The target is an ABM domain-containing protein from unclassified Gemmatimonadota.

Target sequence: MITITAQFTMKAGATSLALARVAAVRRQTDREQPGALVYLVHRLLDARKRPTRTLVFYECYRDRKALQAHLDSSSWKALVKGWSDCFEGTPKDIQVTFLARLAGFAHLEAPGTLR

Starting binder sequence: SFDLEGMSAAELREMLISEFSKMVAKAKNVEDYREGRKEFLKLLRKSAGVAEKKAKEGDESYDEEAIEEFLDLFLELADIFAADKEDAADEARR

In silico complex, binder last:
Amino acid sequence: MITITAQFTMKAGATSLALARVAAVRRQTDREQPGALVYLVHRLLDARKRPTRTLVFYECYRDRKALQAHLDSSSWKALVKGWSDCFEGTPKDIQVTFLARLAGFAHLEAPGTLR
Amino acid sequence: SFDLEGMSAAELREMLISEFSKMVAKAKNVEDYREGRKEFLKLLRKSAGVAEKKAKEGDESYDEEAIEEFLDLFLELADIFAADKEDAADEARR
């Protein structure tokens, strides 16, 4: 089991396109990648709890093959190919952290809904 | 070009996700994305009407679970589209 966080920042003025492309990645991951066990997309909040342009992903993959399938997916490749359209830096600037899960659970409400 | 009335709930939802992804992949910048989104919004509005009608008519593929899945999709898309306000604010500061 591979657990990671990934972090990168959307360009000012291109937030709508960036979020749309990320949503396409999440939807394809959910539908086509059964080895992607967790794929949560967040906006980092500032001190006043307002969303910043920084995205933080919490991801869990069954194994290395499942992670590679995500990286090889058409939506991820398209996002990377067009990186400079809507994200700062380069794809190599993505902050990736590998995590060893000690314990936990998840009780998630319906995806994409905050009520 | 789509036969929305002939689609099951799953087919309609799949078509919307596919068309959204195609529109986003074709966009070269924010302005191009906004232009392409106009046609997608027409499709989305028509699809919402079909789903509501079929749910009220008791169509078996448009059960409570299917309607909740549509609501989730619509709410996600609404949040994505609301980001236009951020882009407009950023452009005004330039």
């Amino acid at each position: 089991m591979i657990t990671i966080t990934a972090q990168f920042t959307m360009k000012a003025g291109a937030t709508s396109l960036a979020l749309a492309r990320v949503a396409a990645v999440r939807r394809q991951t959910d539908r086509e990648q059964p080895g992607a066990l967790v794929y949560l997309v967040h906006r980092l909040l500032d001190a006043r709890k307002r969303p910043t342009r920084t995205l933080v992903f919490y991801e869990c993959y069954r194994d290395r093959k499942a992670l590679q399938a995500h990286l090889d997916s058409s939506s991820w490749k398209a996002l990377v190919k067009g990186w400079s359209d809507c994200f700062e830096g380069t794809p190599k600037d993505i902050q990736v952290t590998f995590l060893a899960r000690l314990a936990g659970f998840a009780h998630l409400e319906a995806p994409g809904t905050l009520r | 070009s789509f036969d929305l009335e002939g689609m099951s709930a799953a087919e309609l939802r799949e078509m919307l996700i596919s068309e959204f992804s195609k529109m986003v992949a074709k966009a070269k910048n924010v302005e191009d994305y906004r232009e392409g989104r106009k046609e997608f919004l027409k499709l989305l509005r028509k699809s919402a009407g079909v789903a509501e009608k079929k749910a009220k008519e008791g169509d078996e593929s448009y059960d409570e679970e299917a309607i909740e899945e549509f609501l989730d999709l619509f709410l996600e898309l609404a949040d994505i589209f609301a980001a236009d306000k951020e882009d407009a604010a950023d452009e005004a500061r330039r």

All structures and effects on binding described here come from computational prediction, not laboratory measurement.

## Round 1

Problem: What does D79L, in binder helix 3, do?

Solution: Predicted affinity is about the same. D79 only grazes target G112 and leucine finds no steady partner, so little seems at stake. The starting design remains the baseline.

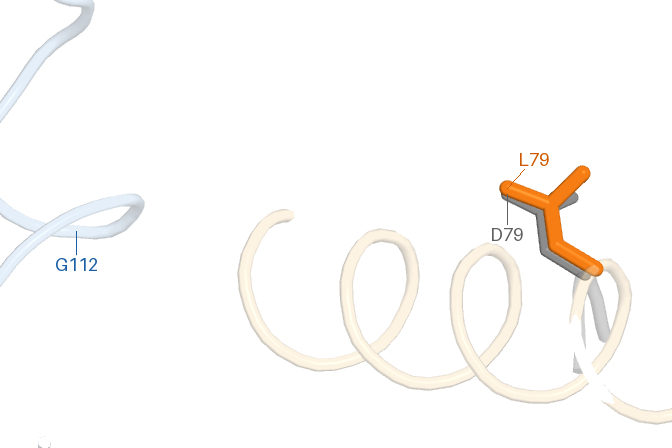
D79L near target G112, with the old side chain gray, the new one orange and target residues blue. These views use one predicted model apiece and draw its polar contacts as dashes; the discussion ignores those that don't recur across predictions.

## Round 2

Problem: How does E76G, in helix 3, fare?

Solution: It comes out behind in the prediction. E76 forms salt bridges with target R26 and R27, whereas glycine just brushes target R115. Losing the charge pairing probably hurts, and glycine also tends to destabilize helices.

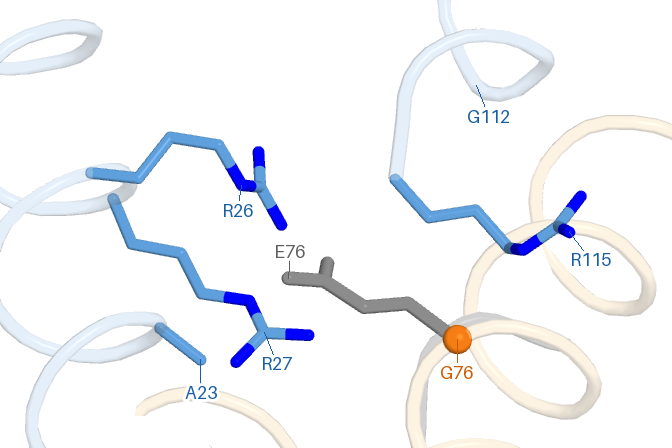
E76G with target R26, R27 and R115.

## Round 3

Problem: What about E76V?

Solution: Predicted affinity is far lower. Valine rests against target L114, but the salt bridges go and binder I80 loses target L19. Nonpolar contact seems a poor replacement for an acid beside arginines.

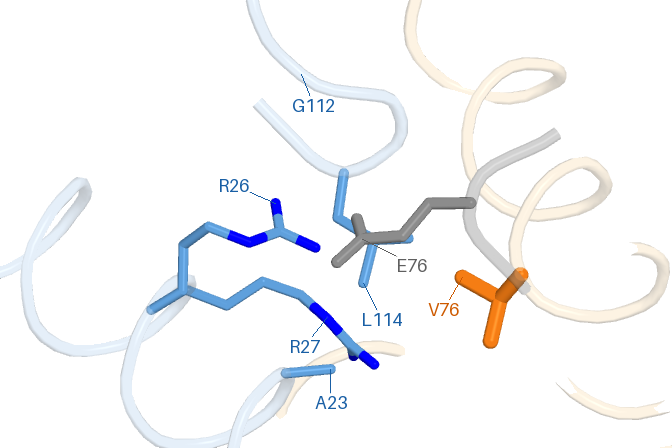
E76V with target R26, R27 and L114.

## Round 4

Problem: What follows from E14P/A83V, in helices 1 and 3?

Solution: The pair badly underperforms in silico. P14 grazes target R31, where glutamate had no steady contact. V83 keeps alanine's contacts with target T15 and S16 and adds L19, which binder I80 loses. Proline may disrupt the helix or valine may crowd the interface, but neither is tested alone.

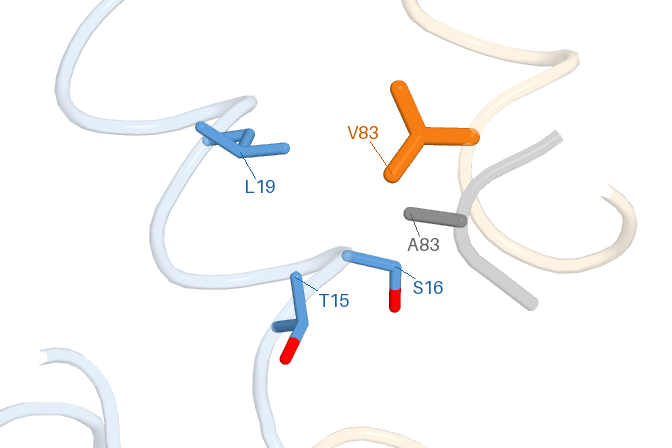
A83V with target T15, S16 and L19.

## Round 5

Problem: How does L73M/E86I, in helix 3, compare with the baseline?

Solution: It is predicted to weaken binding greatly. Previously, L73 brushed target R27 and E86 formed a salt bridge with target R43, which isoleucine cannot do. The variant cannot be placed reliably on the target, and this round does not separate the edits.

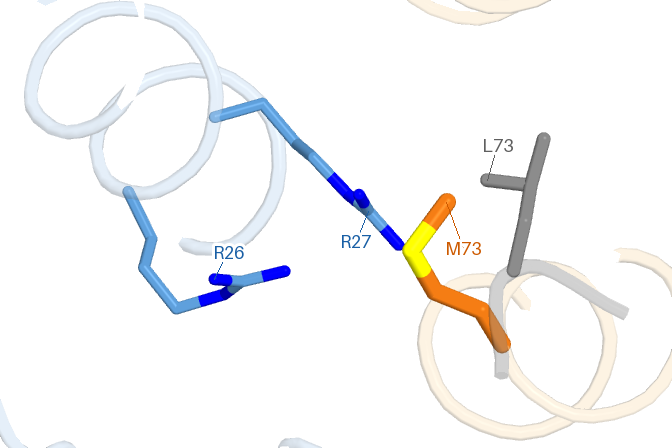
L73M, laid onto the earlier design's pose, with target R26 and R27.

## Round 6

Problem: What happens with E76Q?

Solution: This edit is expected to hurt. Glutamine hydrogen-bonds to target R27 and touches G112, but the salt bridges disappear, as does binder I80's contact with target L19. Similar shape without the charge appears insufficient here.

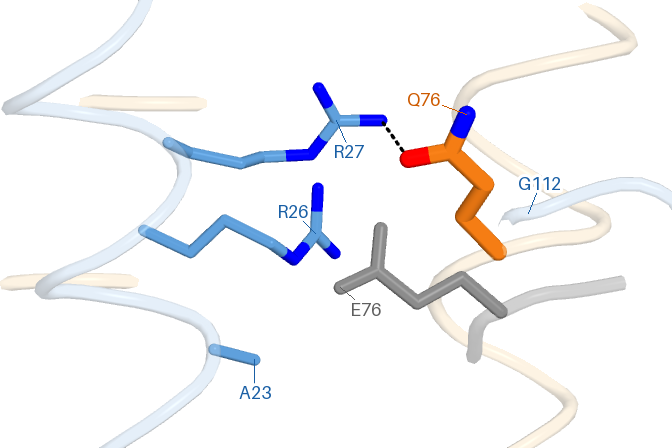
E76Q with target R26, R27 and G112.

## Round 7

Problem: And E76Q/E86S together?

Solution: The pair comes out about level in the prediction. The salt bridges to target R26, R27 and R43 vanish, S86 has no steady partner, and the binder shifts. Q76 now lies along target G112, T113 and L114, hydrogen-bonding to the L114 backbone, while binder E14 pairs with target R27. The new arrangement may offset the losses, but the baseline stays.

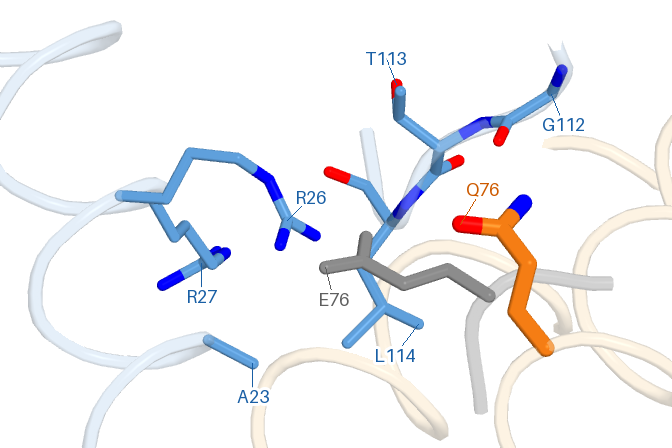
E76Q with target R26, R27, G112, T113 and L114.

## Round 8

Problem: What is the effect of E14D/L75M, in helices 1 and 3?

Solution: Predicted affinity hardly moves, and neither edit is kept. Neither acid at position 14 holds a steady contact. Methionine gives up leucine's contact with target T113, which therefore seems dispensable.

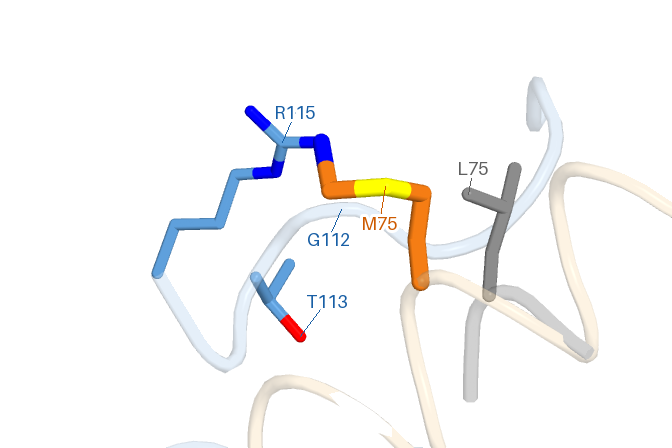
L75M with target G112, T113 and R115.

## Round 9

Problem: How does E14D/F20Y, in helix 1, perform?

Solution: It underperforms in silico. D14 gains a salt bridge with target R31, and tyrosine sits on target A20 as phenylalanine did, but binder I80 loses target L19. Since E14D was tolerated in round 8, suspicion falls on the added hydroxyl at a nonpolar contact, though F20Y is not isolated.

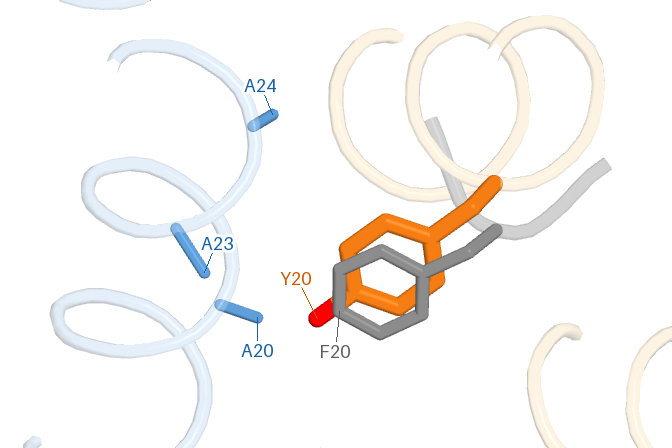
F20Y with target A20, A23 and A24.

## Round 10

Problem: What does L73M do alone?

Solution: Predicted affinity drops sharply. Again no reliable pose emerges, so L73M could by itself account for round 5. Leucine's faint contact with target R27 does not explain so large an effect.

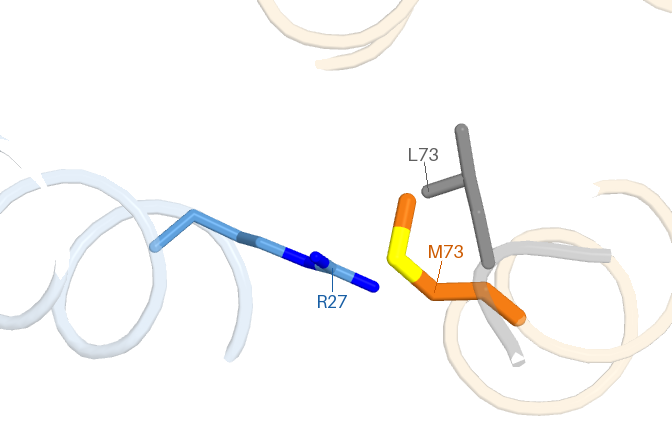
L73M, laid onto the earlier design's pose, with target R27.

## Round 11

Problem: Does S21G, in helix 1, matter?

Solution: It is expected to make little difference and is not kept. Serine has no steady partner, and glycine only skims target A24. Binder I80 loses target L19 here too, so that loss alone probably does not explain the earlier setbacks.

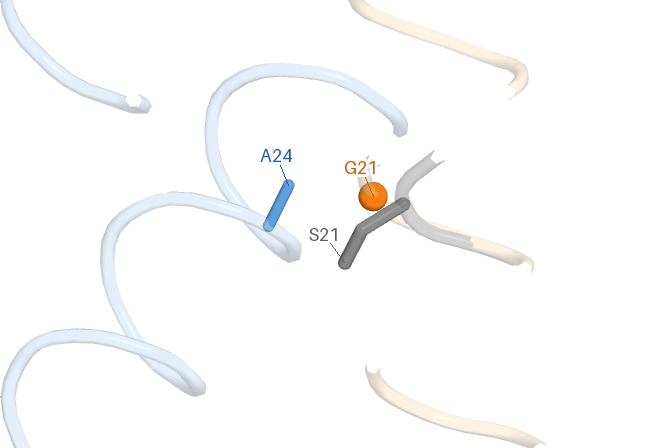
S21G with target A24.

## Round 12

Problem: How does L73E fare?

Solution: It is predicted to weaken binding. Like leucine, glutamate only brushes target R27, forming no salt bridge. Contacts gained elsewhere, including binder I17 against target R31, leave the result unexplained. Leucine may help support the binder's own fold.

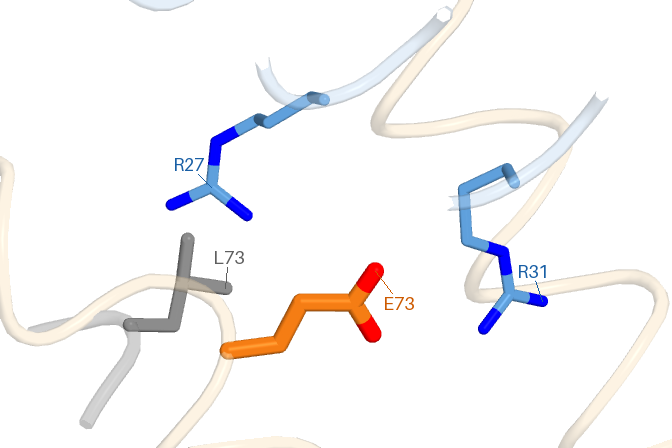
L73E with target R27 and R31.

## Round 13

Problem: What comes of E14D/V24A, in helix 1?

Solution: The pair outperforms in silico and becomes the baseline. D14 forms a salt bridge with target R31, a partner E14 lacked, and binder D72 gains one with target R27. Binder A24 keeps valine's contact with target A20 and trades packing against R21 for a backbone hydrogen bond to it.

The smaller side chain may let the helix settle better. Earlier pairs containing E14D brought no gain, which points toward V24A, but it is never tested alone.

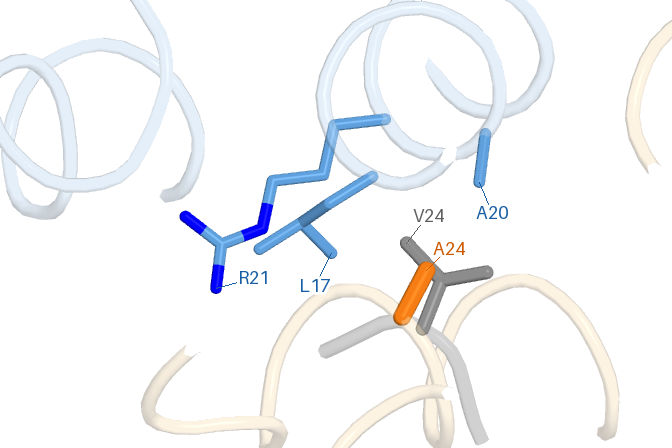
V24A with target L17, A20 and R21.

## Round 14

Problem: What does A10S, in helix 1, change?

Solution: Predicted affinity is essentially unchanged. Neither alanine nor serine makes steady contact with the target, so the hydroxyl presumably adds nothing. The baseline keeps A10.

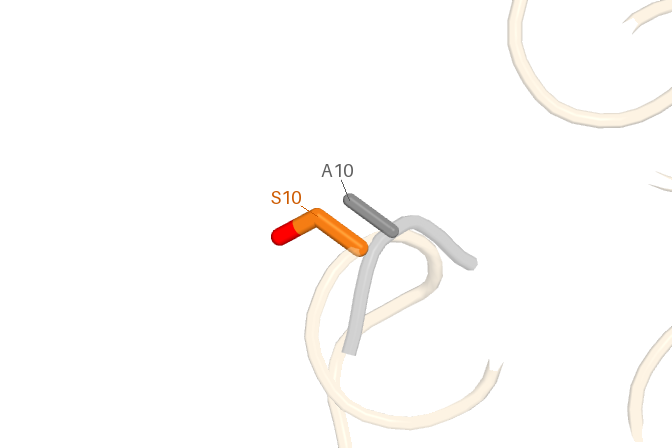
A10S, with no target residue close enough to draw.

## Round 15

Problem: How does A25N, in helix 1, compare?

Solution: It comes out ahead in the prediction and joins the baseline. Alanine only grazes target R21 and A78, whereas asparagine sits firmly against A78. The longer side chain probably fills a gap at the interface's edge.

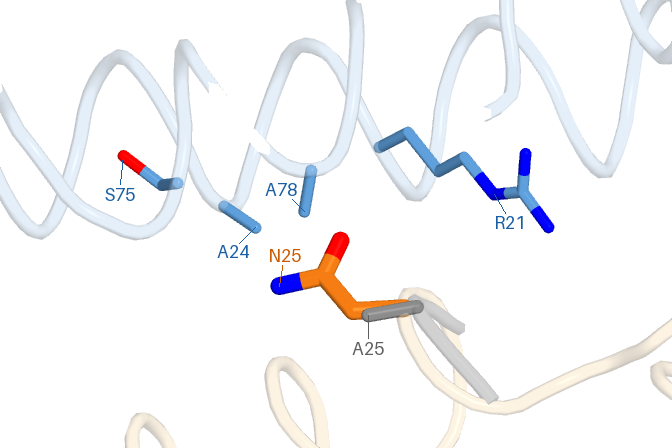
A25N with target R21, A24, S75 and A78.

## Round 16

Problem: What results from Y33N/L75K, in helices 2 and 3?

Solution: The pair is expected to hurt severely and is dropped. Y33 covers target S16, L17 and A20, while asparagine holds none of them. Position 75 has no steady contact before or after. The binder shifts, losing N25's contact with target A78 and E86's salt bridge to target R43. Removing the aromatic ring is the likelier cause, although lysine's charge may contribute.

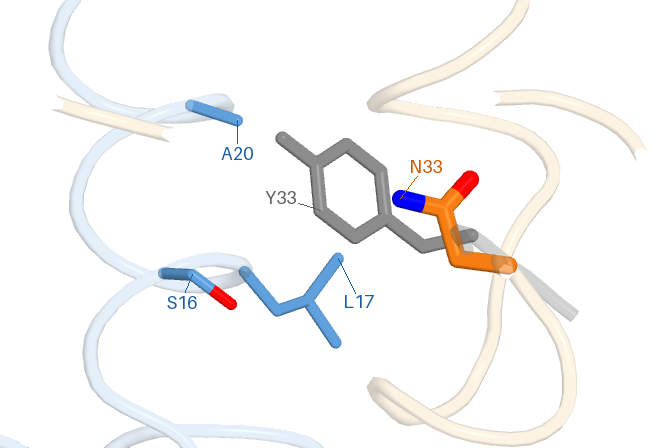
Y33N with target S16, L17 and A20.

## What this target wants

The best design overall carries E14D/V24A/A25N. Its predicted affinity is far higher than the starting design's, and its interface is modelled with confidence.

Final binder sequence: SFDLEGMSAAELRDMLISEFSKMANKAKNVEDYREGRKEFLKLLRKSAGVAEKKAKEGDESYDEEAIEEFLDLFLELADIFAADKEDAADEARR

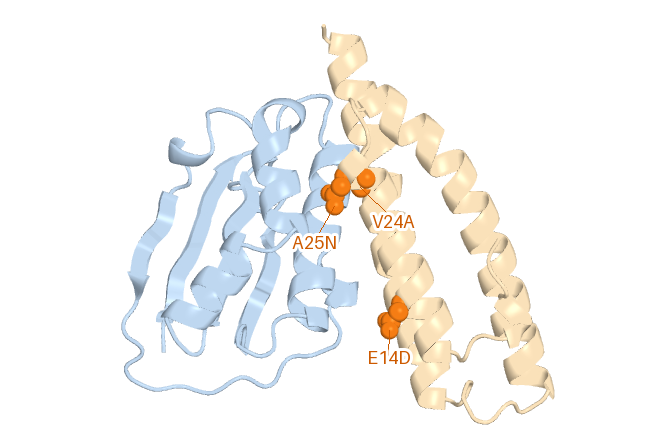
The final complex, with the target pale blue, the binder pale orange and side chains that differ from the start as orange spheres.

The predictions favor aromatic and nonpolar side chains at binder F20, Y33 and I80, covering the target helix from S16 to A20. Nearby, they favor a small residue at binder position 24 and asparagine at 25, reaching target A78.

Acids suit the surrounding arginines: binder E76 pairs with target R26 and R27, D79 with R115, and E86 with R43. E76 has the best support, since every lone replacement lowers predicted affinity. D14 is carried forward, but its bridge to target R31 does not persist in the final model. Binder D87, D90 and R94 hydrogen-bond to the target backbone between A12 and S16, though no round edits them.

The predictions argue against replacing L73 with methionine or glutamate, or removing E76's charge on its own. With less certainty, because they appear only in pairs, they also disfavor E14P, F20Y, Y33N and A83V.